Designing an antibody Fv against acyl carrier protein from Leeia

A serine between an aspartate and an isoleucine marks this site on the target, acyl carrier protein from Leeia. In this protein family, that serine normally carries the phosphopantetheine arm.

Target sequence: MTDQTILDHIKQILSENFEIEPERVHAGANLFTEFDLDSIDAVELAIGLQKLTGRRIQPQDFKEVRTVGDVIAAVQQLLAA

Starting binder: VH: EVQLVESGGGLVQPDGSLRLSCAVSGYSITSGSDWNWIRQTPGKGLEWVASVTKRGELLYNPSVKGRITISRDGSKNTFYLQMNSLRAEDTAVYYCAKSEILDFTRMFGVWGQGTLVTVSS VL: DIQLTQSPSSLSASVGDRVTITCRASKSVSILWLELLNWYQQKPGRAPKLLIYAADSLQSGVPSRFSGSGSGTDFTLTISSLQPEDFATYYCQQSYGPPYTFGQGTKVEIK

Computed backbone of the complex, before any changes:
């Protein structure tokens, strides 16, 4: 799965669950300062990513995630396992 | 630079009322974030009192429910704590604070310097 | 409500000492990979200052002698080599959900 394809899915998750316009979503966007995603939003994000990958999200997979680009990298890592 | 300044503290009699103000500079209070009141007493330490969320939801500590109201005025970039039916246990330094989020974790990131409320016995 | 209990309530230490403060939550403050426990430092007459967020993450500008650890209900703040400016009161705080709560504080004093 390409990074662009993953980005497009992340745009859909963020739009459907958090009402974030897809045009605001780019690899450099900070999840916290630009989108105000907190711990409850993290649960919804994890659910969306499990649906996308078919893989369970482990605690360590998202420890260092801060930007949309970091989410893309985490998804690629899950898919490679 | 985001700054918060409390005002409106002072001496008040039991069952009295007082309105605290938190003037915010460097950030629009309607642009995002949660806005909080936290109080501190010598015997009980720090206690979260109330918040207004970025979406306008009002949250209260059960210990103050029914007596205290948080509100905001975007035109003045100021939020308020209206305190009614004051009791001796409401004597405290009242801080206002801006929530921040890092790594999906919410914390009180920017604080004012506090304003003292004294409820005489 | 989630109660946070700190130990000790106070301690005396010398410059250069290693200091350990614990915080126990009455129920787990974990969601997914997140440990929703923060640490603040407060000096007399001043507002609290964030030191550690998410149990173990150091806030920008905080010296590396401060560290945090723990998960679930049991958390620790460590100062590896106490400096004169570290004499203060330390609070843990949970952000799992409202009502947001603080520990009772730990006062670190000069021996």
């Amino acid at each position: 799965m390409t990074d662009q394809t993953i980005l497009d899915h992340i745009k859909q998750i963020l739009s459907e669950n958090f009402e974030i316009e897809p045009e605001r979503v780019h690899a450099g966007a900070n999840l916290f300062t630009e989108f105000d995603l907190d711990s409850i939003d993290a649960v919804e994000l994890a659910i969306g990513l499990q649906k996308l990958t078919g893989r369970r999200i482990q605690p360590q997979d998202f420890k260092e995630v801060r930007t949309v680009g970091d989410v893309i990298a985490a998804v690629q890592q899950l898919l490679a396992a | 630079e985001v700054q918060l300044v409390e005002s409106g503290g002072g001496l008040v009699q039991p069952d009295g009322s007082l309105r605290l103000s938190c003037a915010v500079s460097g950030y629009s209070i309607t642009s995002g974030s949660d806005w909080n009141w936290i109080r501190q007493t010598p015997g009980k330490g720090l206690e979260w009192v109330a918040s207004v969320t970025k979406r306008g939801e009002l949250l209260y500590n059960p210990s103050v429910k029914g007596r205290i109201t948080i509100s905001r005025d975007g035109s003045k970039n100021t939020f308020y704590l209206q305190m009614n039916s004051l009791r001796a246990e409401d004597t405290a330094v009242y801080y206002c604070a801006k929530s921040e989020i890092l790594d999906f974790t919410r914390m009180f990131g920017v604080w004012g310097q506090g304003t003292l409320v004294t409820v005489s016995s | 409500d989630i109660q946070l209990t700190q130990s000790p309530s106070s301690l005396s230490a010398s410059v250069g000492d290693r200091v350990t403060i614990t915080c126990r939550a009455s129920k787990s403050v974990s969601i997914l990979w997140l440990e929703l426990l923060n640490w603040y430092q407060q000096k007399p007459g001043r507002a609290p200052k964030l030191l550690i967020y998410a149990a173990d993450s150091l806030q920008s500008g905080v010296p590396s002698r401060f560290s945090g650890s723990g998960s679930g209900t049991d958390f620790t703040l460590t100062i590896s080599s106490l400096q004169p400016e570290d004499f203060a009161t330390y609070y843990c705080q949970q952000s799992y959900g409202p009502p947001y709560t603080f520990g009772q504080g730990t006062k670190v004093e000069i021996k």

Every structure and outcome here is computed by a prediction model, not measured in an assay. Numbering runs sequentially along each chain, and binder residues are called heavy or light. Each mutant is built from and compared with the reference, the best design so far.

Problem: For predicted binding, is light Y53D, in the framework, an upgrade or a downgrade?

Solution: A large downgrade. Light Y53 has no steady contact with the target, yet with aspartate there the model cannot place the binder confidently. The contacts do not explain this, and the reference stays.

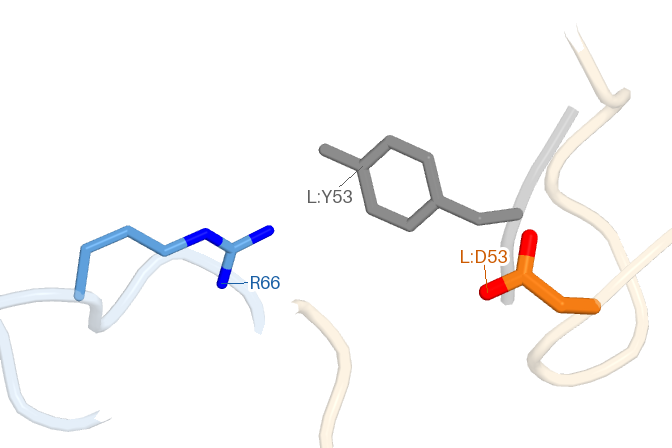
Light Y53D near target R66, with the old side chain gray, the new one orange and the target's residues blue. Throughout, dashed lines are the polar contacts of just the one model drawn; the discussion ignores those that don't recur across predictions.

Problem: Is any binding benefit expected from heavy I101E, in CDR-H3?

Solution: None; it is a large predicted liability. The isoleucine lies against target F32, D36, L37 and D38, while the mutant has no dependable pose. Glutamate probably suits neither the hydrophobic residues nor the acidic ones.

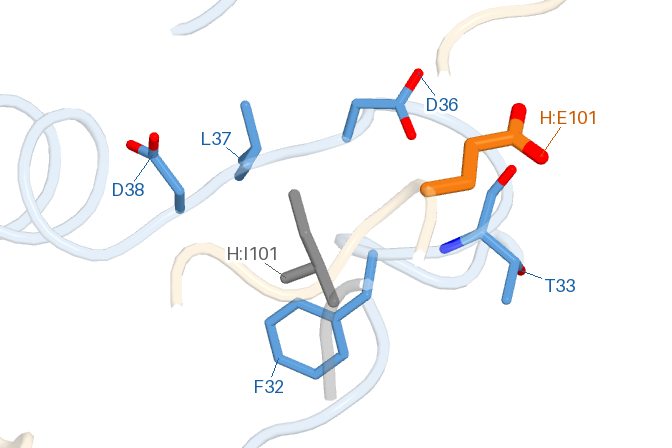
Heavy I101E laid onto the reference pose, with target F32, T33, D36, L37 and D38.

Problem: Say whether heavy R106A, in CDR-H3, hurts or helps modelled binding.

Solution: It hurts badly. The arginine forms a salt bridge with target D38, which alanine cannot do, and the pose becomes uncertain. Positive charge seems important beside this acidic loop.

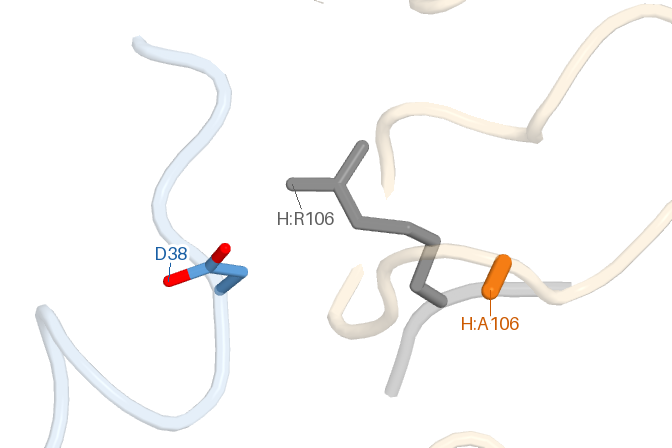
Heavy R106A laid onto the reference pose, with target D38.

Problem: Pick the right word for predicted binding with heavy D103F, F104Y and R106T together in CDR-H3: stronger or weaker?

Solution: Much weaker. In the reference, heavy D103 pairs with target R66 and heavy R106 with target D38. Heavy F104 nestles among target L31, F32, L37, D38 and A42, with a backbone-to-backbone hydrogen bond to target S39. The mutant removes the charges and adds a hydroxyl to the ring. No reliable pose emerges, and the blame cannot be divided.

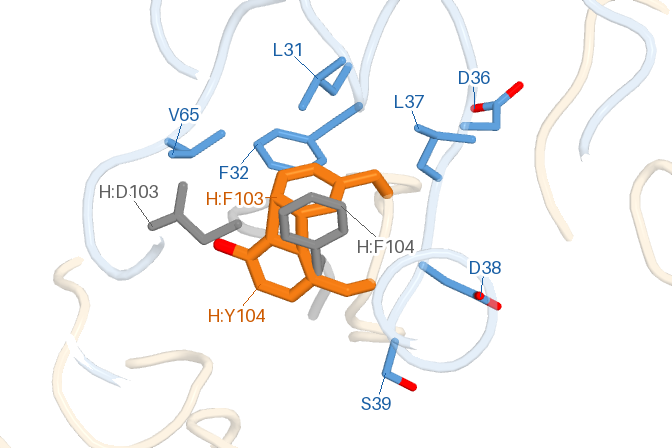
Heavy F104Y and D103F laid onto the reference pose, with target residues including L31, F32, L37 and D38.

Problem: Would heavy D103S alone likely compromise the binder's hold on the target?

Solution: Yes, severely, in the prediction. Serine is polar but cannot replace the salt bridge to target R66, and the model no longer settles on a pose. The negative charge itself appears to matter.

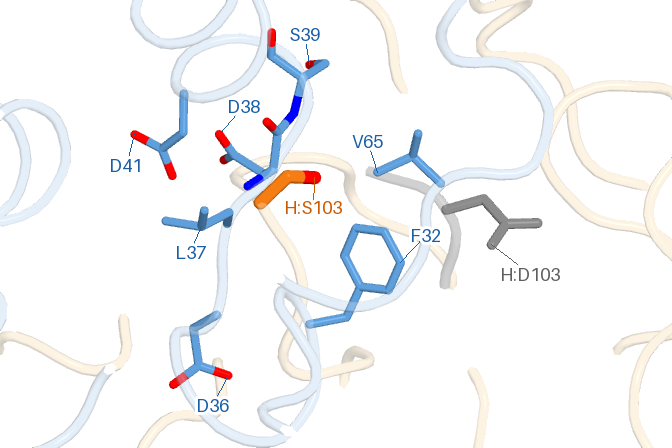
Heavy D103S laid onto the reference pose, with target residues including F32, D36, D38 and V65.

Problem: For predicted binding, are heavy G32P (CDR-H1), heavy F104I and light D56I (CDR-L2) together an upgrade or a downgrade?

Solution: A large downgrade, with no trustworthy pose. Heavy G32 only grazes target D36, and light D56 has no steady contact. Losing the well-packed ring of heavy F104 is a plausible cause, but proline could also distort its loop, and no change is tested alone.

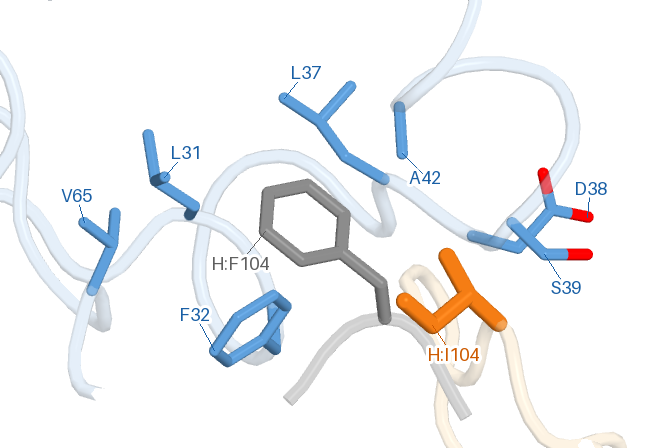
Heavy F104I laid onto the reference pose, with target residues including L31, F32, L37 and A42.

Problem: Is any binding benefit expected from heavy F104E?

Solution: None; it is a large predicted liability, and the binder's placement becomes unreliable. Glutamate would bring a charge among target L31, F32 and L37, and close to the like charge of target D38. Both are probably costly.

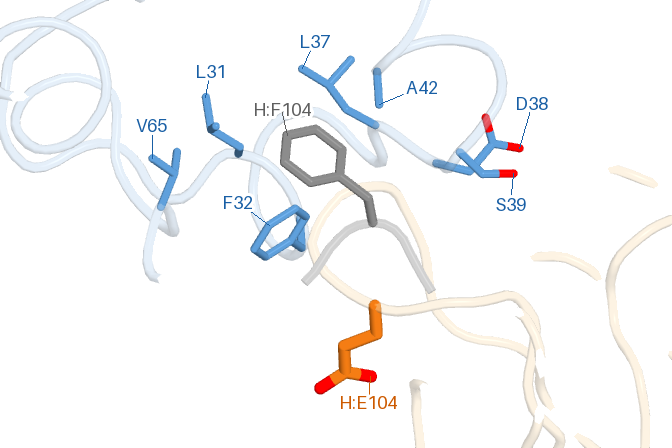
Heavy F104E laid onto the reference pose, with target residues including L31, F32, L37 and D38.

Problem: Say whether heavy F104W hurts or helps modelled binding.

Solution: It helps greatly, and this mutant becomes the reference. Tryptophan keeps the phenylalanine's contacts and extends its packing to target S39, F62 and V65. It also hydrogen-bonds to the backbone of target F62, presumably through its ring NH. The larger ring seems to fill the pocket better.

Elsewhere, salt bridges form between heavy K54 and target D41 and between heavy R106 and target D36. Light L32 trades target A42 and V43 for P59, and light L34 leaves target S39.

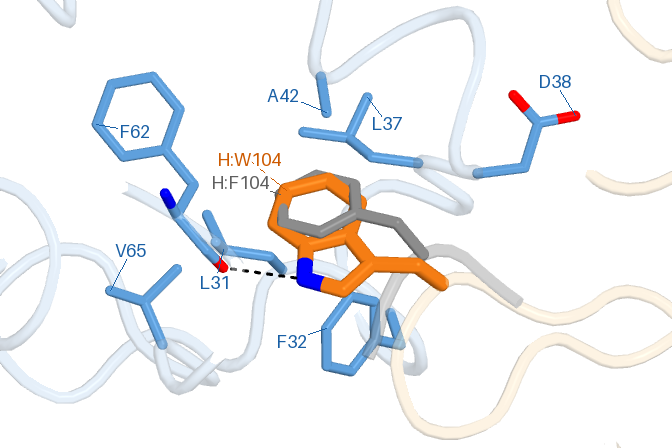
Heavy F104W with target L31, F32, L37, D38, A42, F62 and V65.

Problem: Pick the right word for predicted binding with light P98L, in CDR-L3: stronger or weaker?

Solution: Weaker, so the reference stays. Neither side chain steadily touches the target. Light L32 and L34 regain target V43 and S39 respectively, but the newly gained salt bridges disappear, as does the packing of heavy W104 on target S39. The proline may support the interface indirectly by shaping its loop.

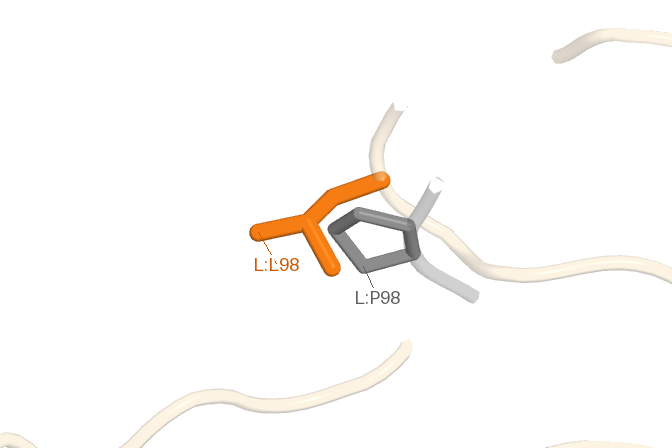
Light P98L, with no target residue close enough to be drawn.

Problem: Would heavy I101L likely compromise the hold?

Solution: Yes, and the predicted loss is large. Leucine touches the same target residues as isoleucine, but other contacts shift. Heavy W104 gains target L45 while losing its packing on target S39 and its hydrogen bond to target F62. Light L32 returns from target P59 to A42 and V43. Leucine branches farther from the backbone, which may unseat the tryptophan.

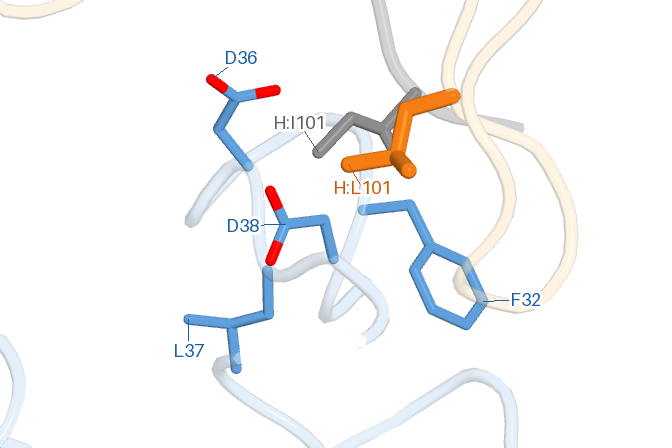
Heavy I101L with target F32, D36, L37 and D38.

Problem: For predicted binding, are heavy S33Y and D34E (CDR-H1) with light W33G (CDR-L1) an upgrade or a downgrade?

Solution: A large downgrade. The backbone hydrogen bond from heavy S33 to target D36 gives way to a faint brush with target T33 and D36. Heavy E34 avoids the aspartate's close approach to target D36, but light G33 loses all the tryptophan's packing on target P59, Q60, F62 and K63. The pose shifts, heavy K54 loses its bonds to the target D36 backbone and to D41, and heavy W104 leaves target S39. No single change can be blamed.

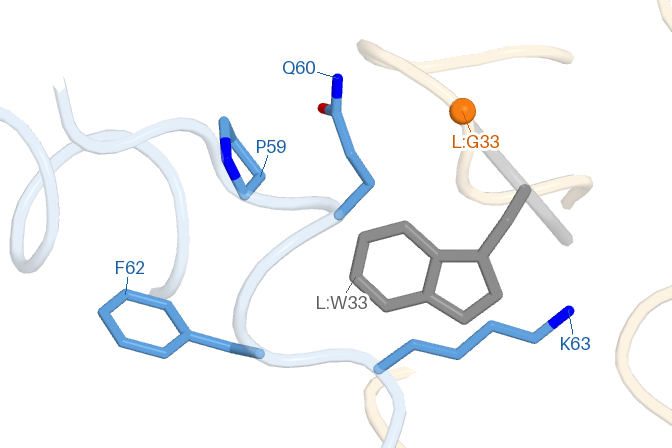
Light W33G with target P59, Q60, F62 and K63.

Problem: Is any binding benefit expected from heavy I101V?

Solution: Yes, a clear predicted benefit, and it joins F104W in the reference. Valine gives up target L37 but keeps F32, D36 and D38, while heavy R106 gains a hydrogen bond to the target D36 backbone. Like isoleucine, and unlike leucine or glutamate, valine branches right beside the backbone. Its smaller size may let the loop sit closer.

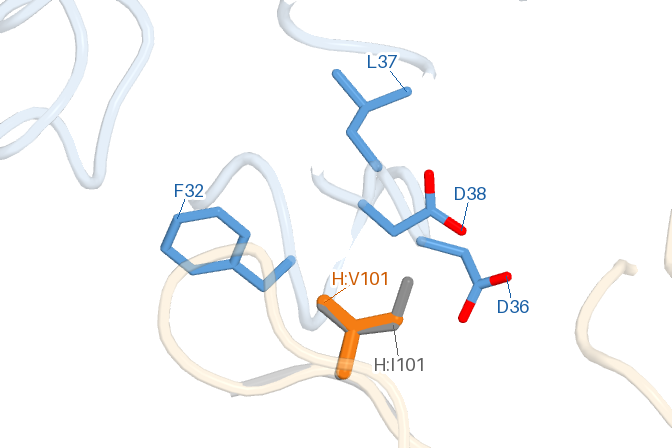
Heavy I101V with target F32, D36, L37 and D38.

Problem: Say whether light I31H, in CDR-L1, hurts or helps modelled binding.

Solution: It hurts badly. The isoleucine makes no steady target contact, yet histidine leaves the model unsure of the pose. No lost contact accounts for this, and the reference stays.

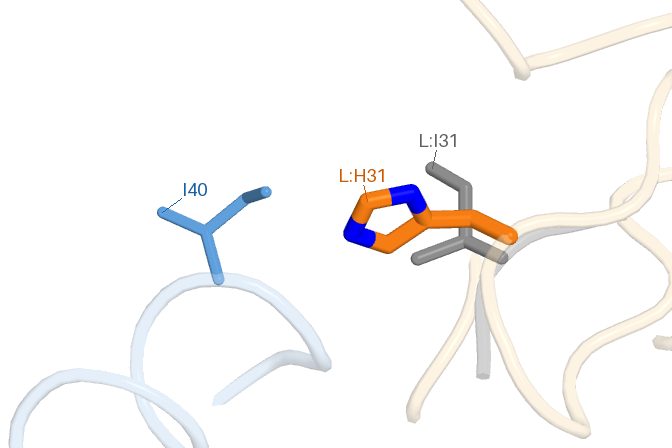
Light I31H laid onto the reference pose, with target I40.

Problem: Pick the right word for predicted binding with heavy D34Y, heavy S99D (CDR-H3) and light I31H together: stronger or weaker?

Solution: Stronger, and all three enter the reference. Light H31 now hydrogen-bonds to target S39 and rests against S39 and I40, while light L32 also reaches target S39. Neither new heavy residue steadily contacts the target, although D34Y removes a negative charge near target D36. Since the histidine alone fares so poorly, it apparently needs one or both heavy changes, and the credit belongs to the combination.

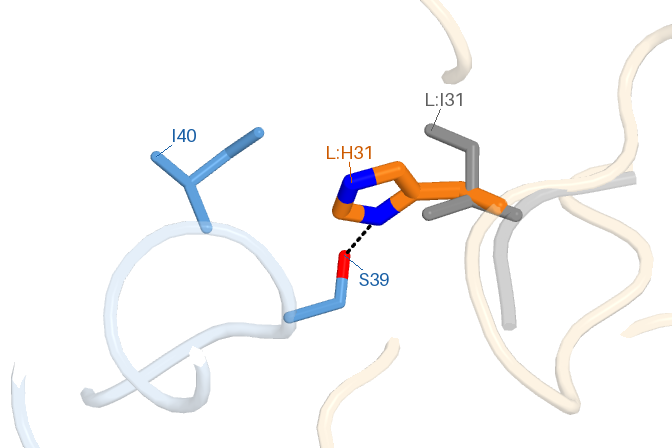
Light I31H with target S39 and I40.

Problem: Would reverting with heavy W104F likely compromise the hold?

Solution: Yes, the hold is predicted to weaken. Phenylalanine keeps much of the packing and the backbone bond to target S39, but it loses target L37 and V65. Lacking a ring NH, it also forfeits the hydrogen bonds the tryptophan now makes to the backbone of target F62 and V65. The tryptophan stays.

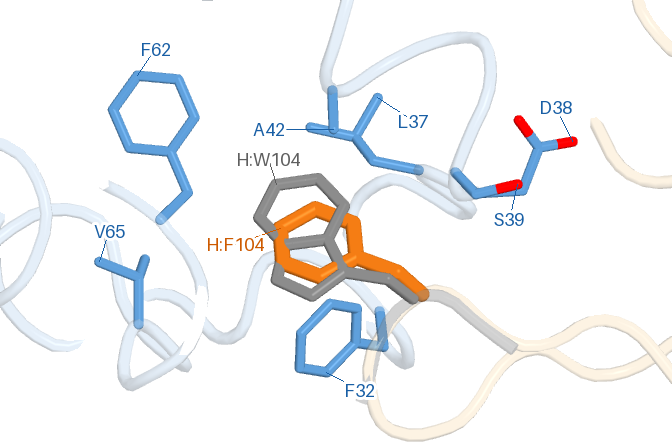
Heavy W104F with target F32, L37, D38, S39, A42, F62 and V65.

The best design carries heavy D34Y, S99D, I101V and F104W with light I31H. It is predicted to bind far better than the start, with a confidently modelled interface.

Final binder: VH: EVQLVESGGGLVQPDGSLRLSCAVSGYSITSGSYWNWIRQTPGKGLEWVASVTKRGELLYNPSVKGRITISRDGSKNTFYLQMNSLRAEDTAVYYCAKDEVLDWTRMFGVWGQGTLVTVSS VL: DIQLTQSPSSLSASVGDRVTITCRASKSVSHLWLELLNWYQQKPGRAPKLLIYAADSLQSGVPSRFSGSGSGTDFTLTISSLQPEDFATYYCQQSYGPPYTFGQGTKVEIK

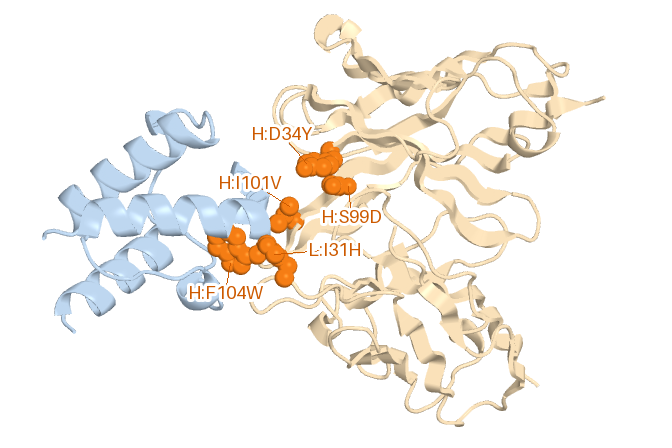
The whole final complex, with the target pale blue, the binder pale orange and side chains that differ from the start as orange spheres.

For this target, the predictions favor tryptophan at heavy 104, filling the pocket lined by target L31, F32, L37, A42, F62 and V65 and bonding to its backbone. Beside it they favor a small, beta-branched hydrophobic residue at heavy 101, with valine ahead of isoleucine. Complementary charges surround this core: heavy D103 meets target R66, heavy R106 meets target D36 and D38, and heavy K54 meets target D36 and D41. Light W33 covers the patch around target P59 and F62, while histidine at light 31 is favored only in the company of the heavy Y34 and D99 pair.

The predictions argue against glutamate at heavy 101 or 104, leucine at heavy 101, and removing the charge at heavy 103 or 106. They also favor keeping light Y53 and P98, even though neither steadily touches the target.